Substitutions in a minibinder against ferrous iron transport protein A

The binder covers a patch of ferrous iron transport protein A, from Gammaproteobacteria, where a helix lies beside a set of beta strands. Leucine, valine and alanine side chains make part of this surface hydrophobic, several arginines add positive charge, and one strand offers its backbone for hydrogen bonding.

Target sequence: MDAAVAADNIVTLDHVPTWAQARITRIQGDKGLARRLLGLGLRVGSEITVLQQRRRGVVVASAGTRVALGSSVADKLLMQPLDQ

Starting binder, 73 residues: MERRVRIEDLPRRIREFLEEFLPYFGITPDAVVRSADSARAVVLIVESPSGRRAVLAADENGDPFILRDLRDQ

Backbone model:
């Protein structure tokens, strides 16, 4: 019962399919995580595309740059899948 | 001034994360890592001999966290 995944069609980033687009709706867990992500260009409202799902983490494209997020980050990012 | 460390000499969790993900950034495993000042977290600069660079931000426990390309922004 670690993740608070309760909303309709909200999934953690590690469950967004490769090539799918999604928006960050909530960052949970680590209280400093949101600040670190913001400093690297990711915030609530950021839209990302998943490029690769790996066991140690996920590679995404965001705002024209590539970011790899470790598994402990990806399972704390709540994502709203985007149509198309 | 800055200490440079080969990827193979990094702590295991950081090394494994970089080995897994640096290829997606076009950075070869012969890259070196140096620290950078940060007010909030451990920030490491990964530099390949070809000049490609990425930033790794990790928490105070040294867990790998976020790797970002330093091309154009």
């Amino acid at each position: 019962m670690d993740a608070a995944v309760a909303a309709d069609n909200i999934v953690t980033l590690d469950h967004v399919p490769t090539w799918a687009q999604a928006r960050i709706t909530r960052i949970q867990g680590d209280k400093g995580l949101a600040r670190r992500l913001l400093g690297l260009g990711l915030r609530v409202g950021s839209e990302i595309t998943v490029l690769q799902q790996r066991r140690r983490g996920v590679v995404v494209a965001s705002a024209g740059t590539r970011v790899a997020l470790g598994s402990s980050v990806a399972d704390k990012l709540l994502m709203q899948p985007l149509d198309q | 001034m800055e200490r440079r460390v080969r990827i193979e000499d990094l702590p295991r969790r950081i090394r494994e994360f970089l080995e897994e993900f640096l290829p997606y950034f076009g950075i070869t495993p012969d890259a070196v890592v140096r620290s950078a000042d940060s007010a909030r977290a451990v920030v490491l600069i990964v530099e390949s001999p070809s000049g490609r660079r990425a930033v790794l931000a990790a928490d105070e426990n040294g867990d790998p966290f976020i790797l970002r390309d330093l091309r154009d922004q």

The binder's first helix lies against target Arg54, Arg56, Val59 and Ala68, while its fourth strand pairs with the target strand running from Arg66 to Gly70. Each mutant is made from the baseline, the best design so far, and compared with it. All structures and changes in binding described here are computed, and none has been checked by experiment.

The first mutant, F21E, replaces a phenylalanine in the binder's first helix that rests against target Arg54, Arg56, Gly57, Val59 and Ala68. It scores far below the baseline. No reliable bound structure emerges, but a likely explanation is that glutamate removes hydrophobic packing and buries a charge, a cost the nearby arginines cannot repay.

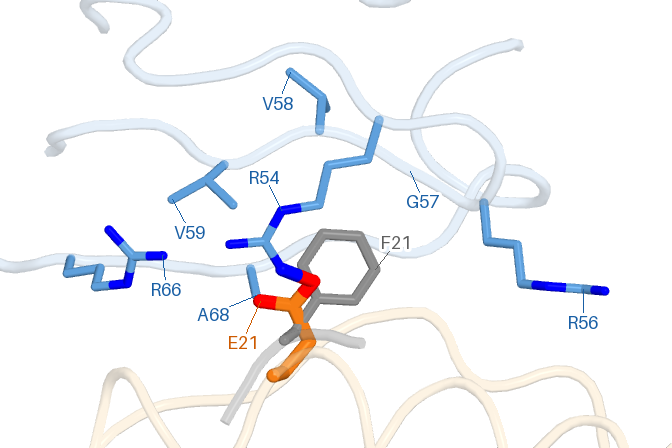
F21E, with the old side chain in gray, the new one in orange, and target residues including Arg54, Arg56, Val59 and Ala68 in blue. Dashes in these pictures mark polar contacts in a single prediction; some don't hold up in repeat predictions, and the text doesn't count them.

L67W alters the binder's fourth strand, where Leu67 touches target Ala68 and shares a backbone hydrogen bond with it. The substitution is expected to reduce affinity greatly. The binder can no longer be placed with confidence, perhaps because the bulky indole keeps the two strands from pairing.

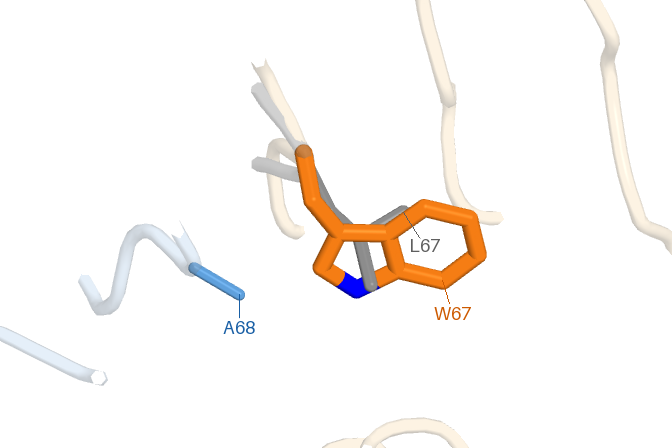
L67W beside target Ala68.

E16W and I66D come together. Binder Glu16 forms a salt bridge with target Arg56, and binder Ile66 nestles among target Arg36, Leu37, Leu40 and Leu69. The pair scores far below the baseline, and its binding geometry is uncertain. A carboxylate among three leucines is the more obvious suspect, although the tryptophan may contribute.

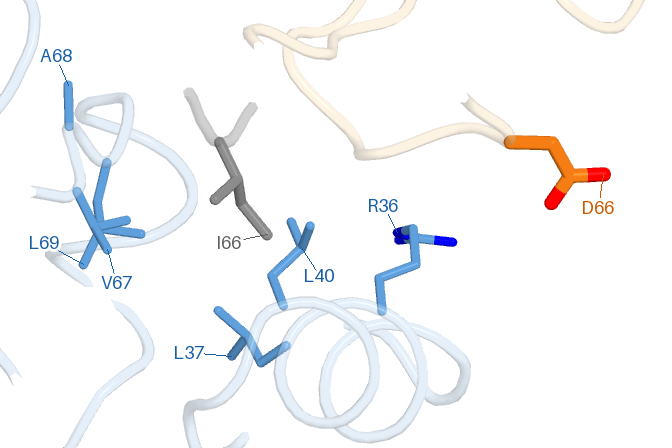
I66D laid onto the earlier design's pose, among target Arg36, Leu37, Leu40 and Leu69.

The next mutant combines A41E, at a loop residue touching target Arg36, with D69Y, at a strand residue whose backbone bonds to that of target Arg66. It scores below the baseline. Both contacts survive and Tyr69 adds a backbone hydrogen bond to target Thr65, but binder Ile66 loses touch with target Arg36. The strand may sit less well, though neither substitution can be singled out.

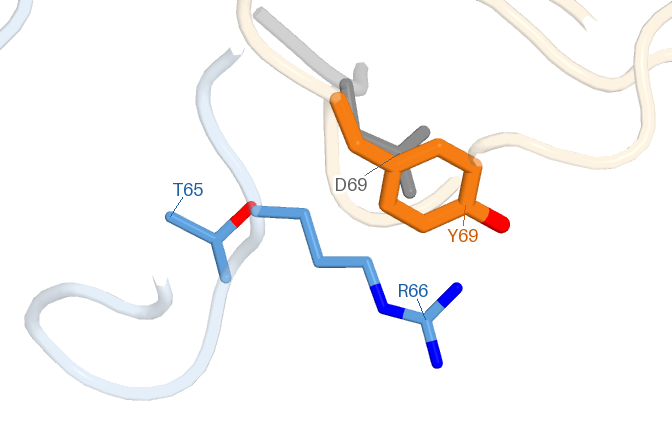
D69Y with target Thr65 and Arg66.

F65Q replaces a fourth-strand phenylalanine that lies against target Leu33, Arg36 and Val73 and pairs with the backbone of Gly70. This mutant is expected to enhance affinity greatly, and it becomes the baseline. Gln65 gives up Leu33, keeps the Gly70 and Val73 contacts, and forms a hydrogen bond with Arg36, while binder Asp63 gains one with target Ser72. An amide that can accept a hydrogen bond from arginine probably suits this partly polar spot better than a large ring.

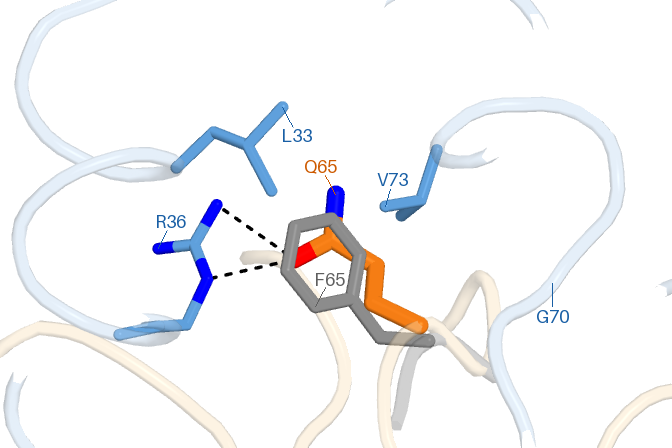
F65Q with target Leu33, Arg36, Gly70 and Val73.

P64I and I66V change adjacent binder residues: the loop proline only grazes target Gly70, whereas Ile66 meets target Arg36 and the three leucines. Together they score far below the baseline. Ile64 makes only glancing contacts, and Val66 keeps the leucines but misses Arg36. Binder Ala41 also loses Arg36, and binder Asp63 loses its bond to Ser72. The shorter side chain, a loop freed from proline's restraint, or both could be responsible.

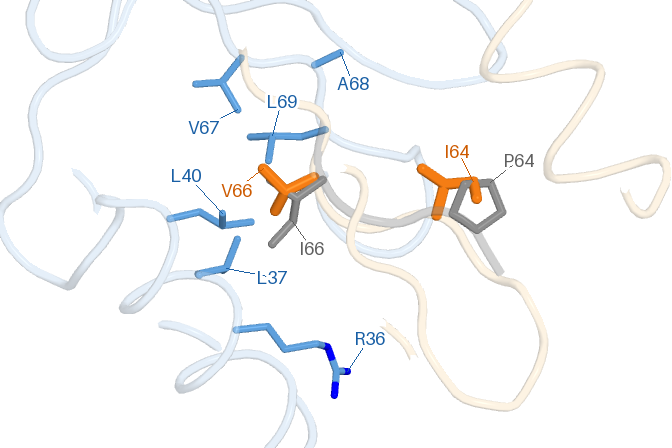
I66V and P64I, with target residues including Arg36, Leu37, Leu40 and Leu69.

F21I with D63A removes both the ring lying between target Arg56, Val59 and their neighbours and the carboxylate bonded to target Ser72. The combination is expected to reduce affinity. Ile21 reaches only target Arg54 and Val59, and Ala63 scarcely meets Ser72. Other helix contacts rearrange, with binder Glu20 losing its salt bridges to target Arg54 and Arg56. Isoleucine may cover this patch less well than a flat ring, but the missing Ser72 bond could matter too.

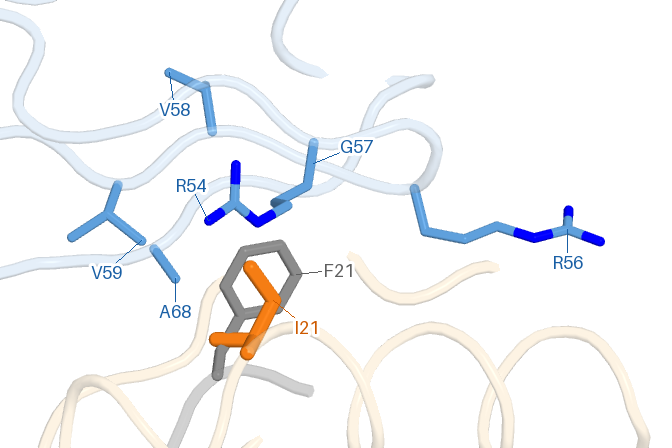
F21I with target Arg54, Arg56, Val59 and Ala68.

Another mutant pairs V46P, in the binder's second strand and without a lasting target contact, with Q65L, at the glutamine bonded to target Arg36. It scores far below the baseline. Leu65 retains target Gly70 and Val73 but cannot make the side-chain hydrogen bond, and binder Ala41 and Asp63 lose their contacts with Arg36 and Ser72. This fits a preference for a polar residue at 65, although proline, lacking a backbone NH, could also disrupt the binder's own sheet.

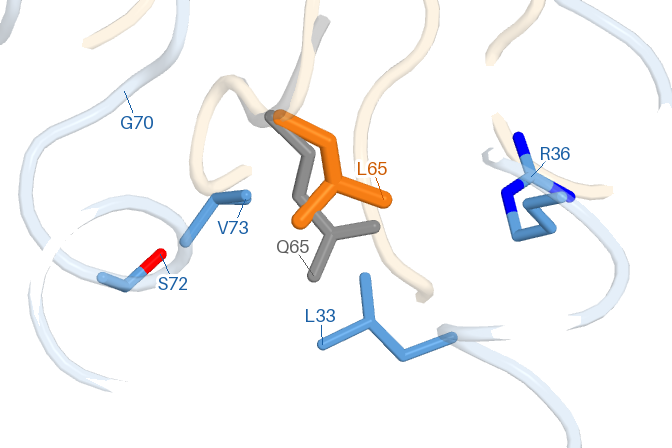
Q65L with target Leu33, Arg36, Gly70, Ser72 and Val73.

E16D and I66L are both conservative, shortening the acid paired with target Arg56 and moving the branch point of the side chain among the target's leucines. This mutant is expected to reduce affinity. Asp16 keeps the salt bridge, but Leu66 holds only target Leu40, losing Arg36, Leu37 and Leu69. The site appears to select for shape as well as hydrophobicity.

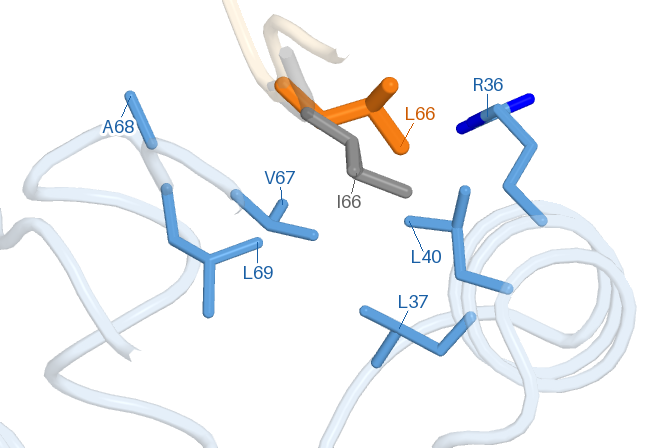
I66L among target Arg36, Leu37, Leu40 and Leu69.

I27F and V33I enlarge residues in a binder loop and the first strand, neither in sustained contact with the target. The result scores below the baseline. The new side chains also stay off the target, yet binder Phe25 loses target Ala68 and binder Ala41 loses target Arg36. Extra bulk within the binder may shift its binding face indirectly.

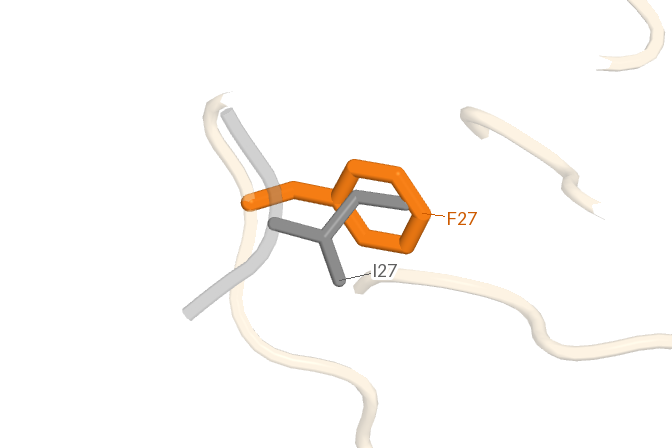
I27F, with no target residue near enough to be drawn.

E16D now appears alone, at the glutamate that pairs with target Arg56. It scores level with the baseline and is not kept. Aspartate makes the same salt bridge, which suggests that I66L caused the decline when the two were combined.

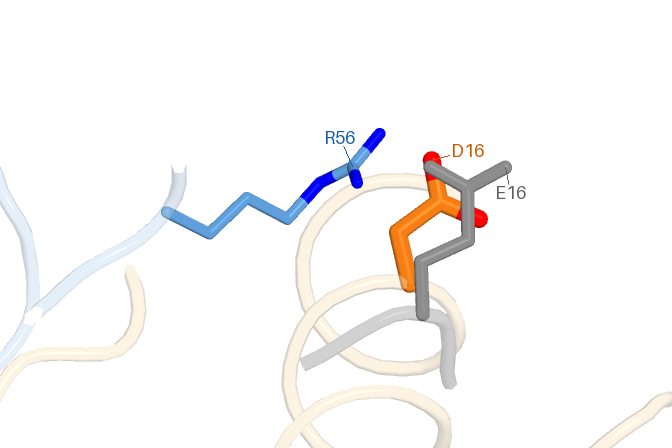
E16D beside target Arg56.

E16K reverses the charge facing target Arg56, and the accompanying R71Q changes a loop residue that brushes target Ala63 and Thr65. Predicted affinity is essentially unchanged, so the baseline stands. Lys16 still touches Arg56 without a salt bridge, and Gln71 has no stable contact. The bridge seems to contribute little, as is common for ion pairs exposed to water, though R71Q could mask a cost.

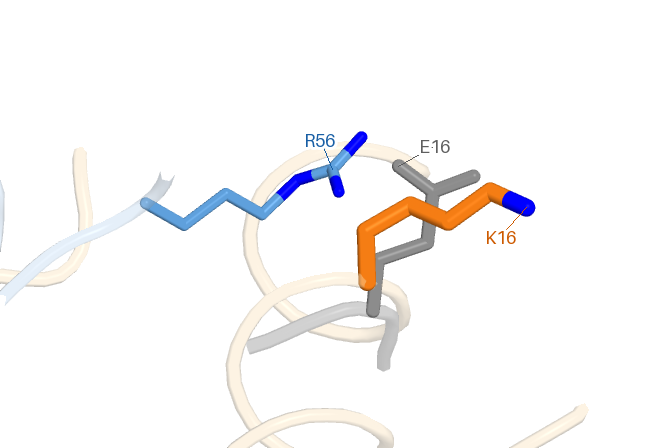
E16K beside target Arg56.

Y24A is tried with A31V. In the binder's helix, Tyr24 touches target Gln52 and Val59, hydrogen bonds to Arg54, and makes a backbone hydrogen bond to Arg66; the loop residue Ala31 has no regular target partner. The mutant scores above the baseline, and both substitutions are carried forward alongside F65Q. Ala24 keeps only Val59 and the Arg66 bond, and binder Glu16 and Phe17 lose some packing, but binder Asp69 gains contacts with target Thr65 and Arg66. Removing the ring may let that end of the strand settle closer, although a contribution from Val31 cannot be excluded.

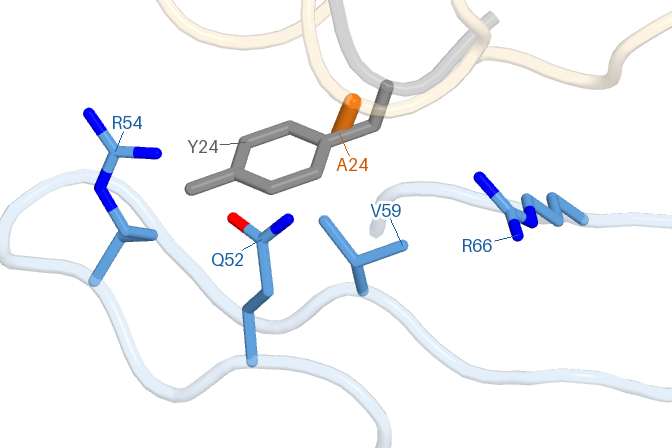
Y24A with target Gln52, Arg54, Val59 and Arg66.

R68H replaces a fourth-strand arginine that lies along target Leu40, Thr65 and Val67 and hydrogen bonds to the Leu40 backbone. It is expected to reduce affinity. His68 merely touches Leu40, and binder Val55 and Ile66 both lose that leucine, although binder Phe17 gains contacts. Histidine probably lacks the reach to pack along this surface and donate the hydrogen bond as well.

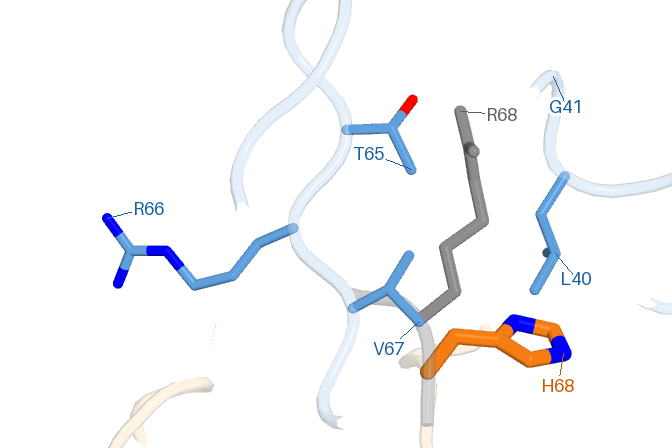
R68H with target Leu40, Gly41, Thr65 and Val67.

A24W puts a large ring where the binder's alanine touches target Val59 and bonds through the backbone to Arg66. It scores below the baseline. Trp24 adds contacts with target Leu51 and Gln52, and binder Glu16 and Phe17 recover their packing, but binder Asp69 loses its Thr65 bond and its packing against Arg66. This largely reverses the changes seen with Y24A, supporting the idea that a small residue here helps seat the strand. A side chain can touch more of the target and still serve the whole interface less well.

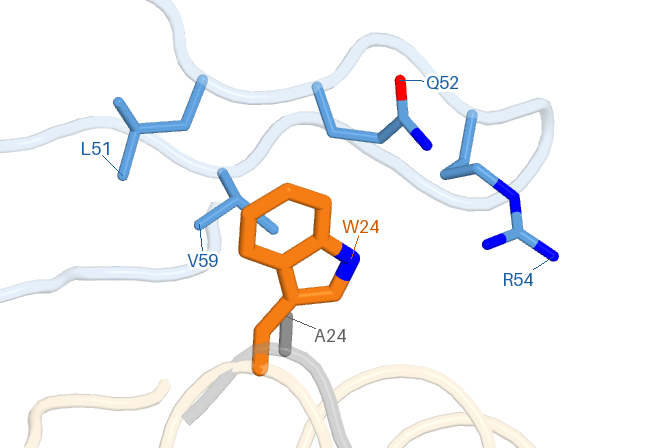
A24W with target Leu51, Gln52, Arg54 and Val59.

E16D returns on the current baseline, where the only contact of Glu16 is its salt bridge to target Arg56. The mutant scores about the same and is set aside. Asp16 keeps the bridge and adds packing on Arg56, while binder Asp69 loses packing on target Arg66. Either length of acid seems acceptable.

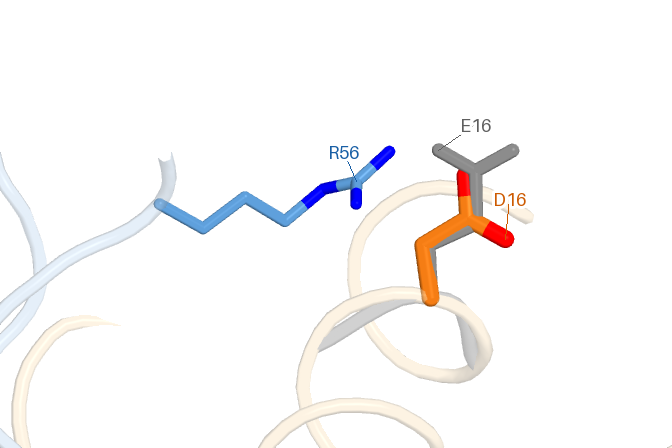
E16D with target Arg56.

The same substitution opposite target Arg56, E16D, is then joined by S50T, in a binder loop with no persistent target contact. Affinity is expected to stay about where it is, and neither is adopted. The salt bridge remains and Thr50 stays clear of the target, so the interface has little apparent reason to change.

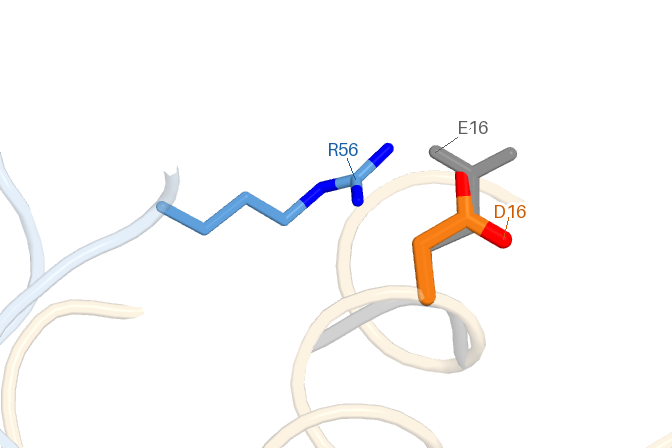
E16D facing target Arg56.

N61R adds a positive charge at another binder loop position that lacks a steady target partner. It scores on a par with the baseline, which is retained. Arg61 finds no partner either, and presumably faces solvent.

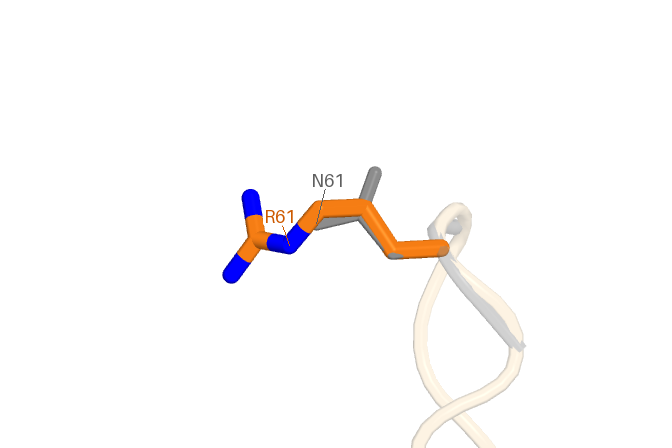
N61R, with no target residue close enough to show.

The best design overall carries Y24A, A31V and F65Q. It scores far above the starting binder, and its interface is predicted with confidence.

Final sequence: MERRVRIEDLPRRIREFLEEFLPAFGITPDVVVRSADSARAVVLIVESPSGRRAVLAADENGDPQILRDLRDQ

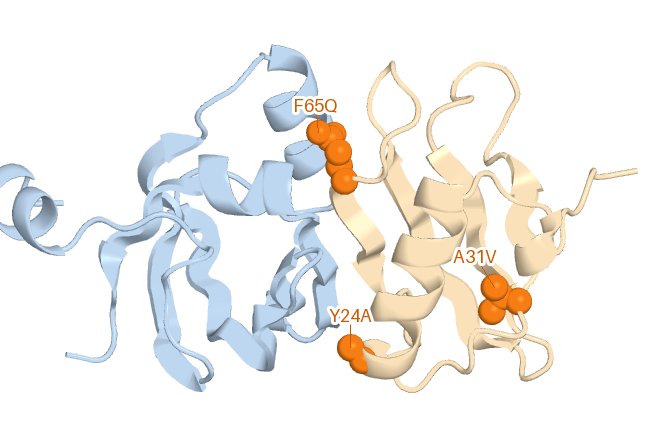
The final complex, with the target in pale blue, the binder in pale orange, and the side chains changed by Y24A, A31V and F65Q as orange spheres.

For this target, the predictions favor a binder strand that pairs closely with target Gly70, Ala68 and Arg66 through the backbones of binder residues 65, 67 and 69. Along it, they favor glutamine at 65 to hydrogen bond with target Arg36, isoleucine at 66 to fit among target Leu37, Leu40 and Leu69, leucine over tryptophan at 67, and arginine at 68 to reach the backbone of target Leu40. On the binder's helix, they favor phenylalanine at 21 against target Val59 and Ala68, and a small residue at 24. Binder Glu20 pairs with target Arg54 and Arg56 but is never varied, whereas position 16 accepts either acid and apparently lysine.

The clearest things to avoid, by these predictions, are an acid at binder position 21, tryptophan at 24 or 67, and histidine at 68. The double mutants also caution against a charged, shorter or differently branched residue at 66, proline in the binder's sheet, and added bulk at 27 and 33, away from the interface.